# Side-chain changes in a minibinder against a Hydrogenivirga lipopolysaccharide assembly protein

The target is a lipopolysaccharide assembly protein from Hydrogenivirga, or possibly one domain of it. Its site comprises a strand, the helix that follows, and a patch near the C-terminus. All structures and binding effects described here are computational predictions rather than measurements.

Target sequence: MRVIPLALALYFSLVFSEPFCIKGVENDTREPYLNYALLKTVEKAVLEIGGELRCEGDAKGILIRIKNFKETPIAYTPQQRVSSYNLNLSFEVVVGDRSFSLSGVVPYSLVSGGLGDIPRRRAIDDLLDKIYLDLLQNLRR

Starting binder, 70 residues: GKIYYPDSQATPTAYRLLDRLYDAMYIASDREFFELAAAFRRYAERRGDKVLLRRIDAAVEDYREYLANQ

The two are predicted to dock like this:
Amino acid sequence: MRVIPLALALYFSLVFSEPFCIKGVENDTREPYLNYALLKTVEKAVLEIGGELRCEGDAKGILIRIKNFKETPIAYTPQQRVSSYNLNLSFEVVVGDRSFSLSGVVPYSLVSGGLGDIPRRRAIDDLLDKIYLDLLQNLRR
Amino acid sequence: GKIYYPDSQATPTAYRLLDRLYDAMYIASDREFFELAAAFRRYAERRGDKVLLRRIDAAVEDYREYLANQ
């Protein structure tokens, strides 16, 4: 008797996924890449915890709110131009009737030649990779 | 703040194209960006990929917002 209920529960877990609907990213920053990066990261996390992405019926809603995106200079060239930043990102994830916040800080350097925004994009990706396990843990609750 | 319409997950191919499009936002001229977006949009239309179409349109709107904030 006890073995049969446990096997049935495992079977249902394999066949029936909890549905989530990601409503979007609230982004008041000047970095549009955050919309895509956060959406992609949360979609990956939902699938990894065994969820399903759809927006029908009683799907649990997810809203992502960027709370802070700040770059703080940490090094300068002899010409007093910034050569390195600490990139700080914090965001809230509202899931159904609960929420949690995640944050991280990563350094990045501008390479010679003043390459613009590519190092910043890589830093955003690195930051999201760094906090990814915390995202999974919080989504599973 | 932006609200995306969530209908379904993008495919792995869609993510590869979207990655290229967001890279172009930082590297390419605005003309080159819009030409690339139009090419990817035609690809999505030929395949009937409605998720990719919506995601490309969202990327174009993200780019327009970026340009307006410069």
């Amino acid at each position: 008797m006890r073995v049969i209920p446990l096997a049935l529960a495992l079977y249902f877990s394999l066949v029936f996924s909890e549905p989530f609907c990601i409503k979007g990213v609230e982004n008041d920053t000047r970095e549009p890449y955050l919309n895509y990066a956060l959406l992609k990261t949360v979609e990956k996390a939902v699938l990894e915890i065994g969820g399903e992405l759809r927006c029908e019926g009683d799907a649990k809603g997810i809203l992502i709110r960027i709370k802070n995106f700040k770059e703080t200079p940490i090094a300068y060239t002899p010409q007093q131009r910034v050569s390195s930043y600490n990139l700080n990102l914090s965001f809230e994830v509202v899931v159904g009737d609960r929420s949690f916040s995640l944050s991280g800080v990563v350094p990045y350097s501008l390479v010679s030649g003043g390459l613009g925004d590519i190092p910043r994009r890589r830093a955003i990706d690195d930051l999201l990779d760094k906090i990814y396990l915390d995202l999974l843990q919080n989504l599973r609750r | 703040g932006k609200i995306y319409y969530p209908d379904s997950q993008a495919t792995p191919t869609a993510y590869r194209l979207l990655d290229r499009l967001y890279d172009a936002m930082y590297i390419a001229s605005d003309r080159e960006f819009f030409e690339l977006a139009a090419a990817f949009r035609r690809y999505a239309e030929r395949r009937g990929d409605k998720v990719l179409l919506r995601r490309i349109d969202a990327a174009v709107e993200d780019y327009r917002e970026y340009l307006a904030n410069q």

Each candidate is compared with the parent sequence, the best design up to that point. Changes always refer to the binder.

(1) Y22F/Y26L/D62E alters two binder helices. In the first, Y22 rests against target Y33 and Y36, while Y26 hydrogen-bonds to target E31 and lies against Y33 and D117. In the third, D62 contacts target P32 and hydrogen-bonds to N35. One would expect this variant to bind much more weakly than the parent. No reliable pose emerges, so the cost of removing the hydroxyls and a ring cannot be separated from that of lengthening the acid.

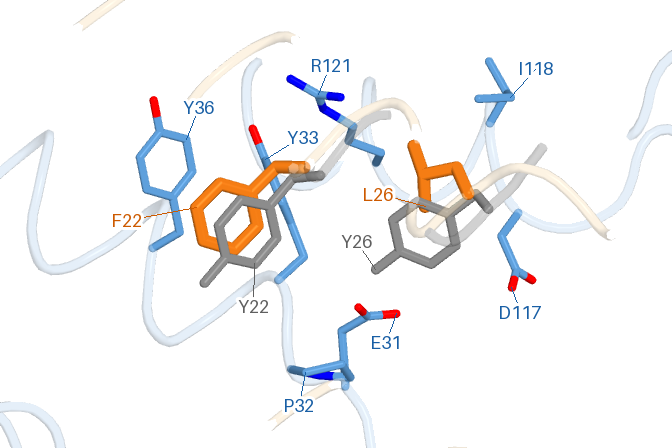
Y26L and Y22F overlaid on the parent's pose near target E31, Y33 and Y36, with old side chains gray, new ones orange and target residues blue. In every panel, a dashed line is a polar contact in that particular model; the text counts only contacts that most of the models share.

(2) K2L/I56V replaces a strand lysine that only grazes target G24, V25 and E26, and a third-helix isoleucine with no steady contact. For predicted binding, the pair is beneficial, and it is carried forward. L2 settles against target E26, while V56 makes no lasting contact. Leucine may cover the strand's surface better than flexible lysine, although neither change is tested alone.

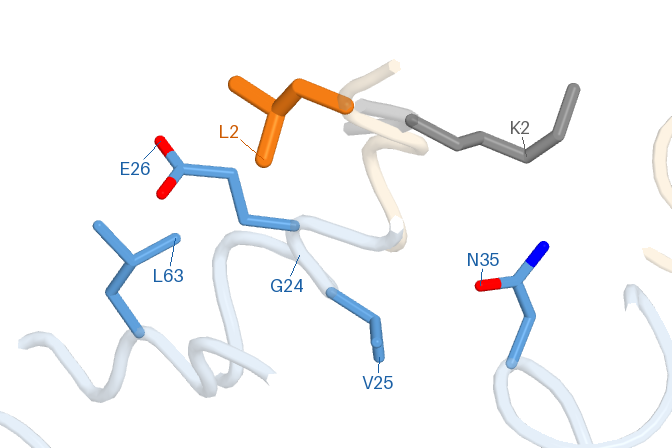
K2L beside target G24, V25 and E26.

(3) G1M/P6G/Q9G alters the binder's first strand and the following loop. G1 makes backbone hydrogen bonds to target N27 and D28, P6 skims target I22 and C55, and Q9 lies against target L47 and L53. Under this variant, interaction is predicted to be favoured, and it becomes the parent. M1 keeps the backbone bonds, G6 gains one to target I22, and G9 makes little contact. Glycine has the amide hydrogen that proline lacks and greater flexibility, which may extend the strand pairing. The gain comes despite binder D7 now approaching the like-charged target E43.

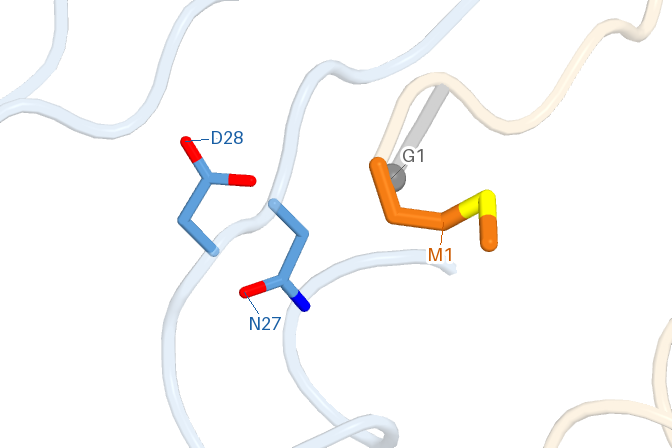
G1M beside target N27 and D28.

(4) I3T/Y4I/D7S involves the same region. Binder I3 pairs with the backbone of target V25 and leans on N35, Y4 brushes target K23 and G24, and D7 sits near target E43. This binder matches the parent in predicted binding and is not retained. T3 keeps the pairing and hydrogen-bonds to target N35, while I4 and S7 remain peripheral. Removing the like charge brings no net gain in this combination.

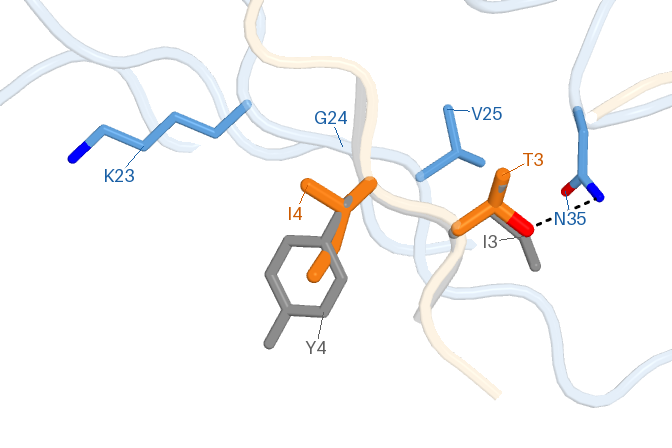
I3T and Y4I beside target K23, G24, V25 and N35.

(5) Y22F/D23Q/D62W changes the binder ring resting on target Y33 and Y36, the acid forming a salt bridge with target R121, and the acid bonded to target N35. In the model, it appears to compromise binding severely. The pose is uncertain. Glutamine cannot supply the charge, and tryptophan may crowd a spot suited to a short polar group.

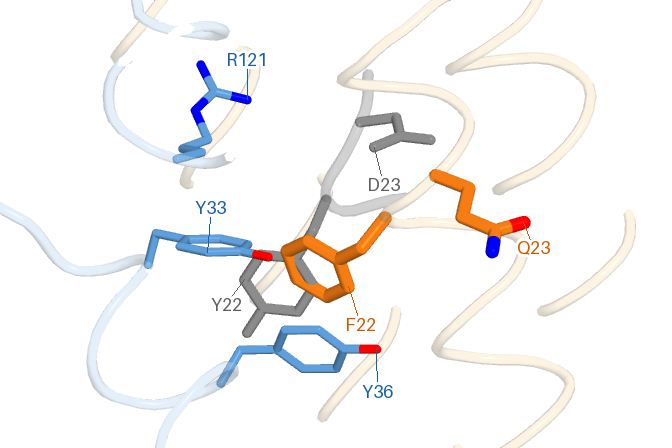
Y22F and D23Q near target Y33, Y36 and R121.

(6) L2M/D7E lengthens two binder side chains: L2, which now covers target G24, V25 and E26, and D7, near target E43. Much weaker binding would be expected. The pose shifts, neither new residue holds a contact, and binder M1 and I3 lose their backbone bonds to the target. The strand pairing seems sensitive even to conservative changes.

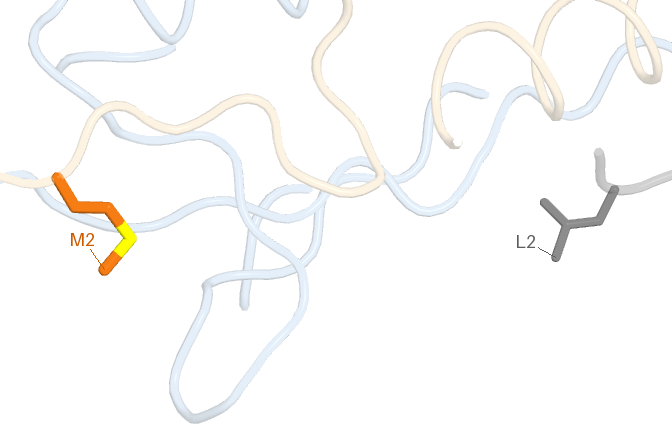
L2M, with the old binder overlaid on the new pose and no target residue close enough to draw.

(7) Y22Q/D23L/R55K replaces binder Y22, against target Y33 and Y36, and D23, paired with target R121. It also changes third-helix R55, which lies on target L39 and forms a salt bridge with E43. For computed binding, the combination is strongly detrimental. No dependable pose is obtained. Losing both a ring and an acid is a plausible cause, and lysine keeps arginine's charge but not its reach.

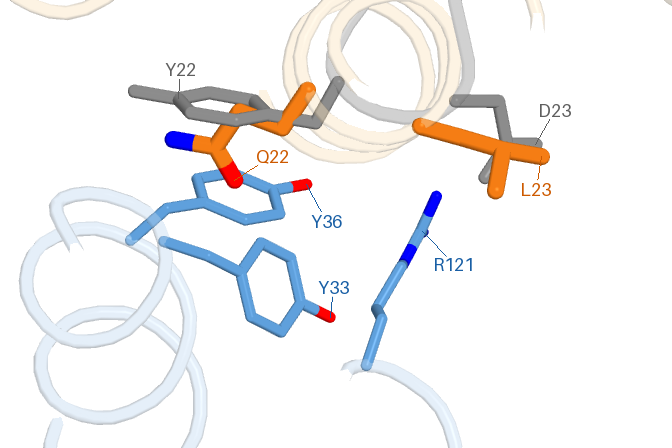
Y22Q and D23L overlaid on the parent's pose near target Y33, Y36 and R121.

(8) L2F/D7N/Y66W changes binder L2 on the target strand, D7 near target E43, and third-helix Y66, which hydrogen-bonds to target D117. Interaction is predicted to be strongly disfavoured. F2 now bonds to the backbone of target N27 and contacts N35, N7 hydrogen-bonds to target E43, and W66 rests on target P32 without the D117 bond. Binder Y5 leaves target G24 and V25, and binder N69 leaves target R30. The new contacts may reflect a displaced strand that fits less well.

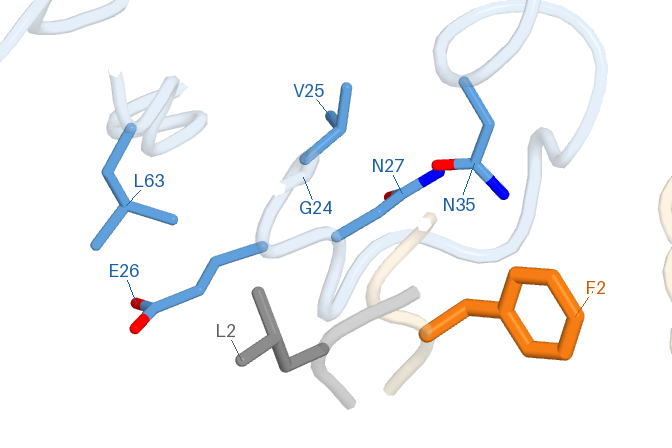
L2F near target G24, V25, E26, N27 and N35.

(9) Y22N/D23G/E65V removes the binder ring on target Y33 and Y36, the acid facing target R121, and a third-helix glutamate resting on target P32. This binder falls far short of the parent in modelled binding. Its placement is unresolved. Besides the lost contacts, glycine and asparagine may destabilize the first helix.

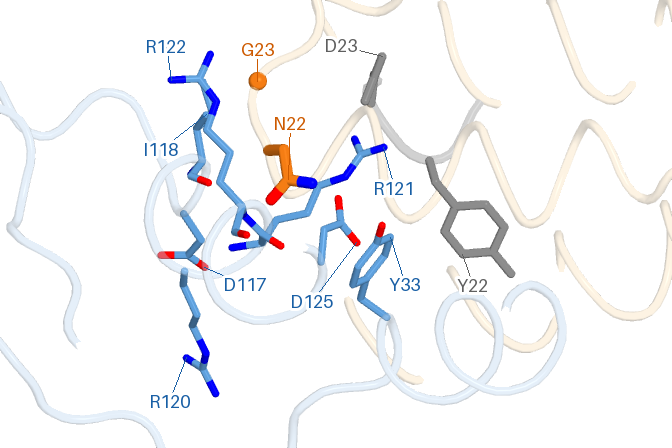
Y22N and D23G overlaid on the parent's pose near target Y33, I118 and R121.

(10) S8V/D62F changes a binder loop serine that grazes target L53 and R54, and the aspartate at target P32 and N35. The prediction indicates a large loss of binding. There is no trustworthy pose. Phenylalanine cannot reproduce the hydrogen bond to target N35, although valine may also disturb the loop.

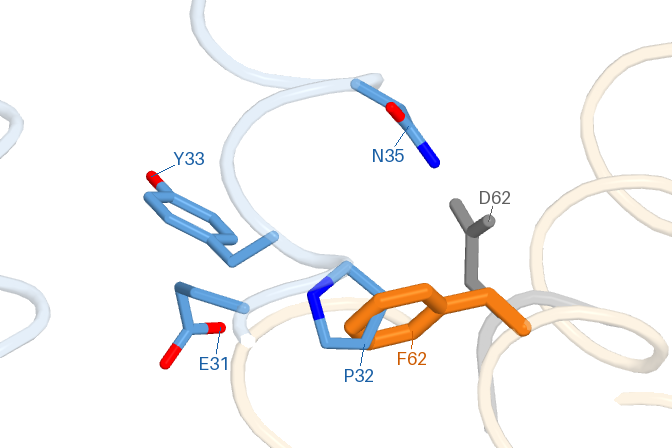
D62F overlaid on the parent's pose near target P32, Y33 and N35.

(11) Y5W/D23E/R55M changes binder Y5, which pairs with the backbone of target K23 and covers G24, V25 and L39, along with the salt-bridge partners of target R121 and E43. One would expect far weaker binding. W5 retains only target L39, E23 hardly reaches target R121, and M55 moves to target Y36. Binder G6 also loses its bond to target I22. The larger ring may pry the strands apart, and the longer acid suggests that charge alone does not secure the salt bridge.

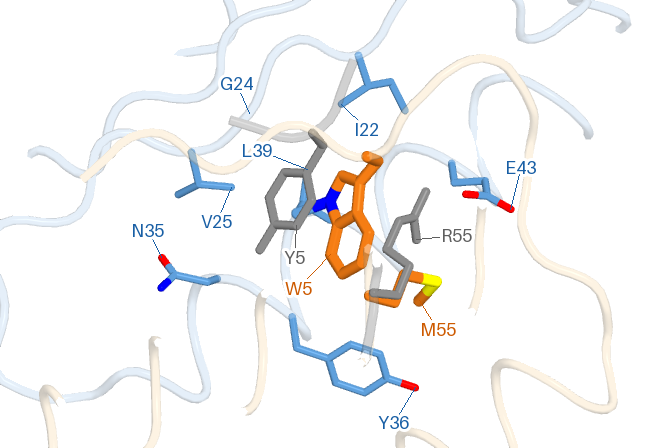
Y5W and R55M near target G24, V25, Y36, L39 and E43.

(12) L2R/L18I/R55M changes binder L2 on the target strand, first-helix L18 on target Y36, and R55 at target L39 and E43. The effect on predicted binding is highly detrimental. I18 stays on target Y36, which M55 only brushes. R2 takes over the backbone bond to target V25 from binder I3 and contacts target N35, while binder M1 loses its bonds. This suggests a slipped strand register, compounded by the missing salt bridge.

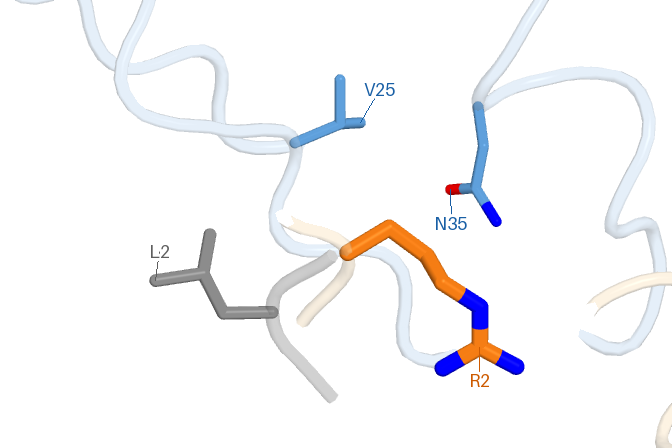
L2R near target V25 and N35, with the old binder overlaid on the new pose.

(13) I3T/S8P/D30E changes binder I3, at target V25 and N35, S8, which skims target L53 and R54, and second-helix D30, which has no steady contact. Interaction is computed to be favoured, and this candidate becomes the parent. T3 hydrogen-bonds to target N35, P8 and E30 add no contacts, and binder G6 gains a backbone bond to target K23. Proline may stiffen the loop usefully. I3T was also present in the neutral candidate 4, so it cannot be credited alone.

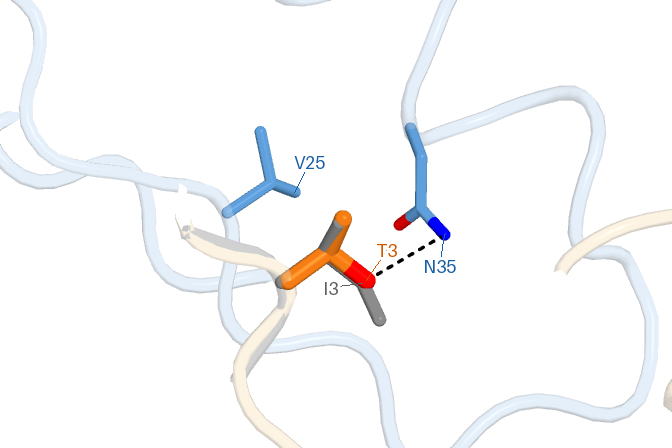
I3T beside target V25 and N35.

(14) M1N/P8V/A10N changes binder M1, bonded to target N27 and D28, and loop residues P8 and A10, which lightly touch target L53 and R54, and target E43, respectively. This binder greatly underperforms the parent in predicted binding. N1 loses its bonds, V8 and N10 hold no contacts, binder L2 leaves target V25 and E26, and binder T3 releases target N35. The strand seems to loosen, though the contacts do not show which change is responsible.

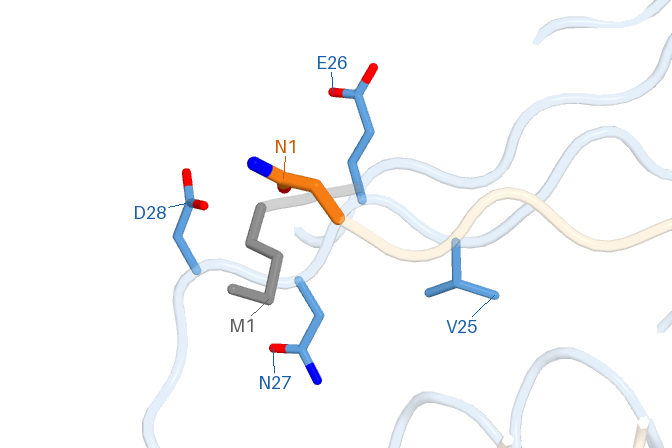
M1N near target V25, E26, N27 and D28.

(15) D23L/Y66W replaces the binder's salt bridge to target R121 and its hydrogen bond to target D117. Modelled binding appears badly compromised. No clear pose results. Both changes remove polar groups facing the same charged patch, which probably needs complementary partners more than hydrophobic bulk.

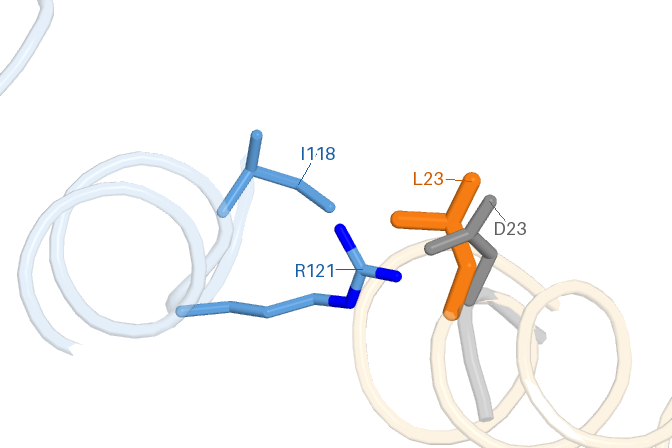
D23L overlaid on the parent's pose near target I118 and R121.

(16) D7G/A10Y/D19E changes two binder loop residues near target E43, and first-helix D19, which hydrogen-bonds to target Y36 and forms a salt bridge with K40. The variant would be expected to bind far more weakly. Its pose is unreliable. Glutamate may overshoot aspartate's partners, but a looser or bulkier loop could equally be responsible.

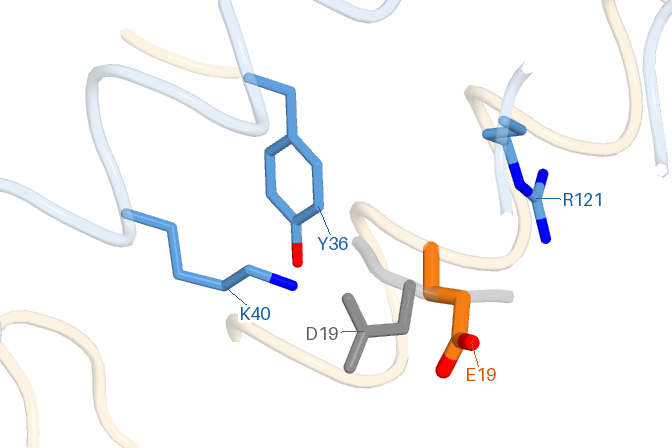
D19E near target Y36, K40 and R121.

(17) T11S/I27T/R31E changes binder I27, which grazes target I118, and T11 and R31, which have no steady contact. For predicted binding it is neutral, and the parent stands. T27 rests on target L115, while S11 and E31 remain uninvolved. These peripheral positions seem tolerant, even of a charge reversal.

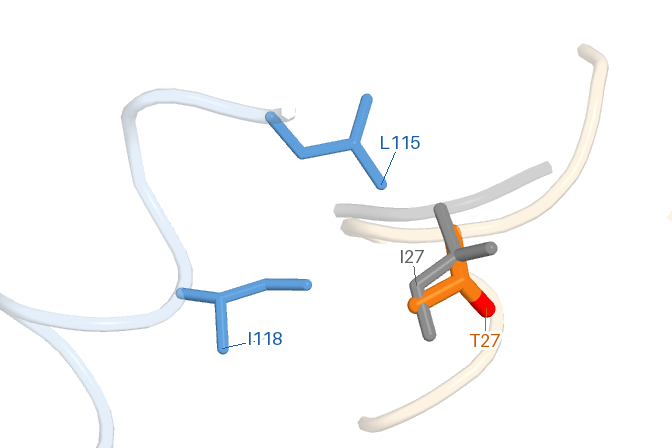
I27T near target L115 and I118.

The best design is candidate 13, which carries G1M/K2L/I3T/P6G/S8P/Q9G/D30E/I56V. It is predicted to bind far better than the starting binder, with a confidently modelled interface.

Final binder: MLTYYGDPGATPTAYRLLDRLYDAMYIASEREFFELAAAFRRYAERRGDKVLLRRVDAAVEDYREYLANQ

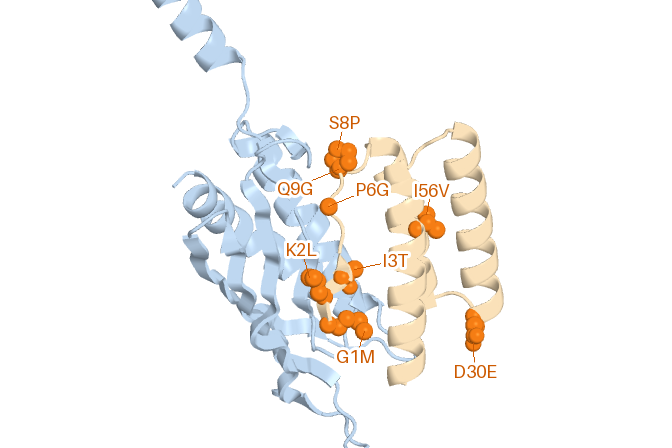
The final complex, with the target pale blue, the binder pale orange, and side chains that differ from the start as orange spheres.

The predictions favour a binder whose N-terminal backbone pairs along target I22 to N27. The preferred segment has methionine at binder position 1, leucine at 2, threonine at 3 reaching target N35, tyrosine at 5 covering target V25 and L39, and glycine at 6, with proline and glycine at 8 and 9.

On the helices, they favour retaining binder Y15, L18, Y22 and Y26 around target Y33 and Y36, with short acids at binder positions 19, 23 and 62 for target K40, R121 and N35. Binder R55 complements target E43, and binder Y66 offers a hydroxyl to target D117. Because changes come in groups, these preferences are inferences. The changes to avoid are those that lengthen or neutralize these acids, replace binder Y22 or R55, or put larger side chains at binder positions 2, 5 and 66.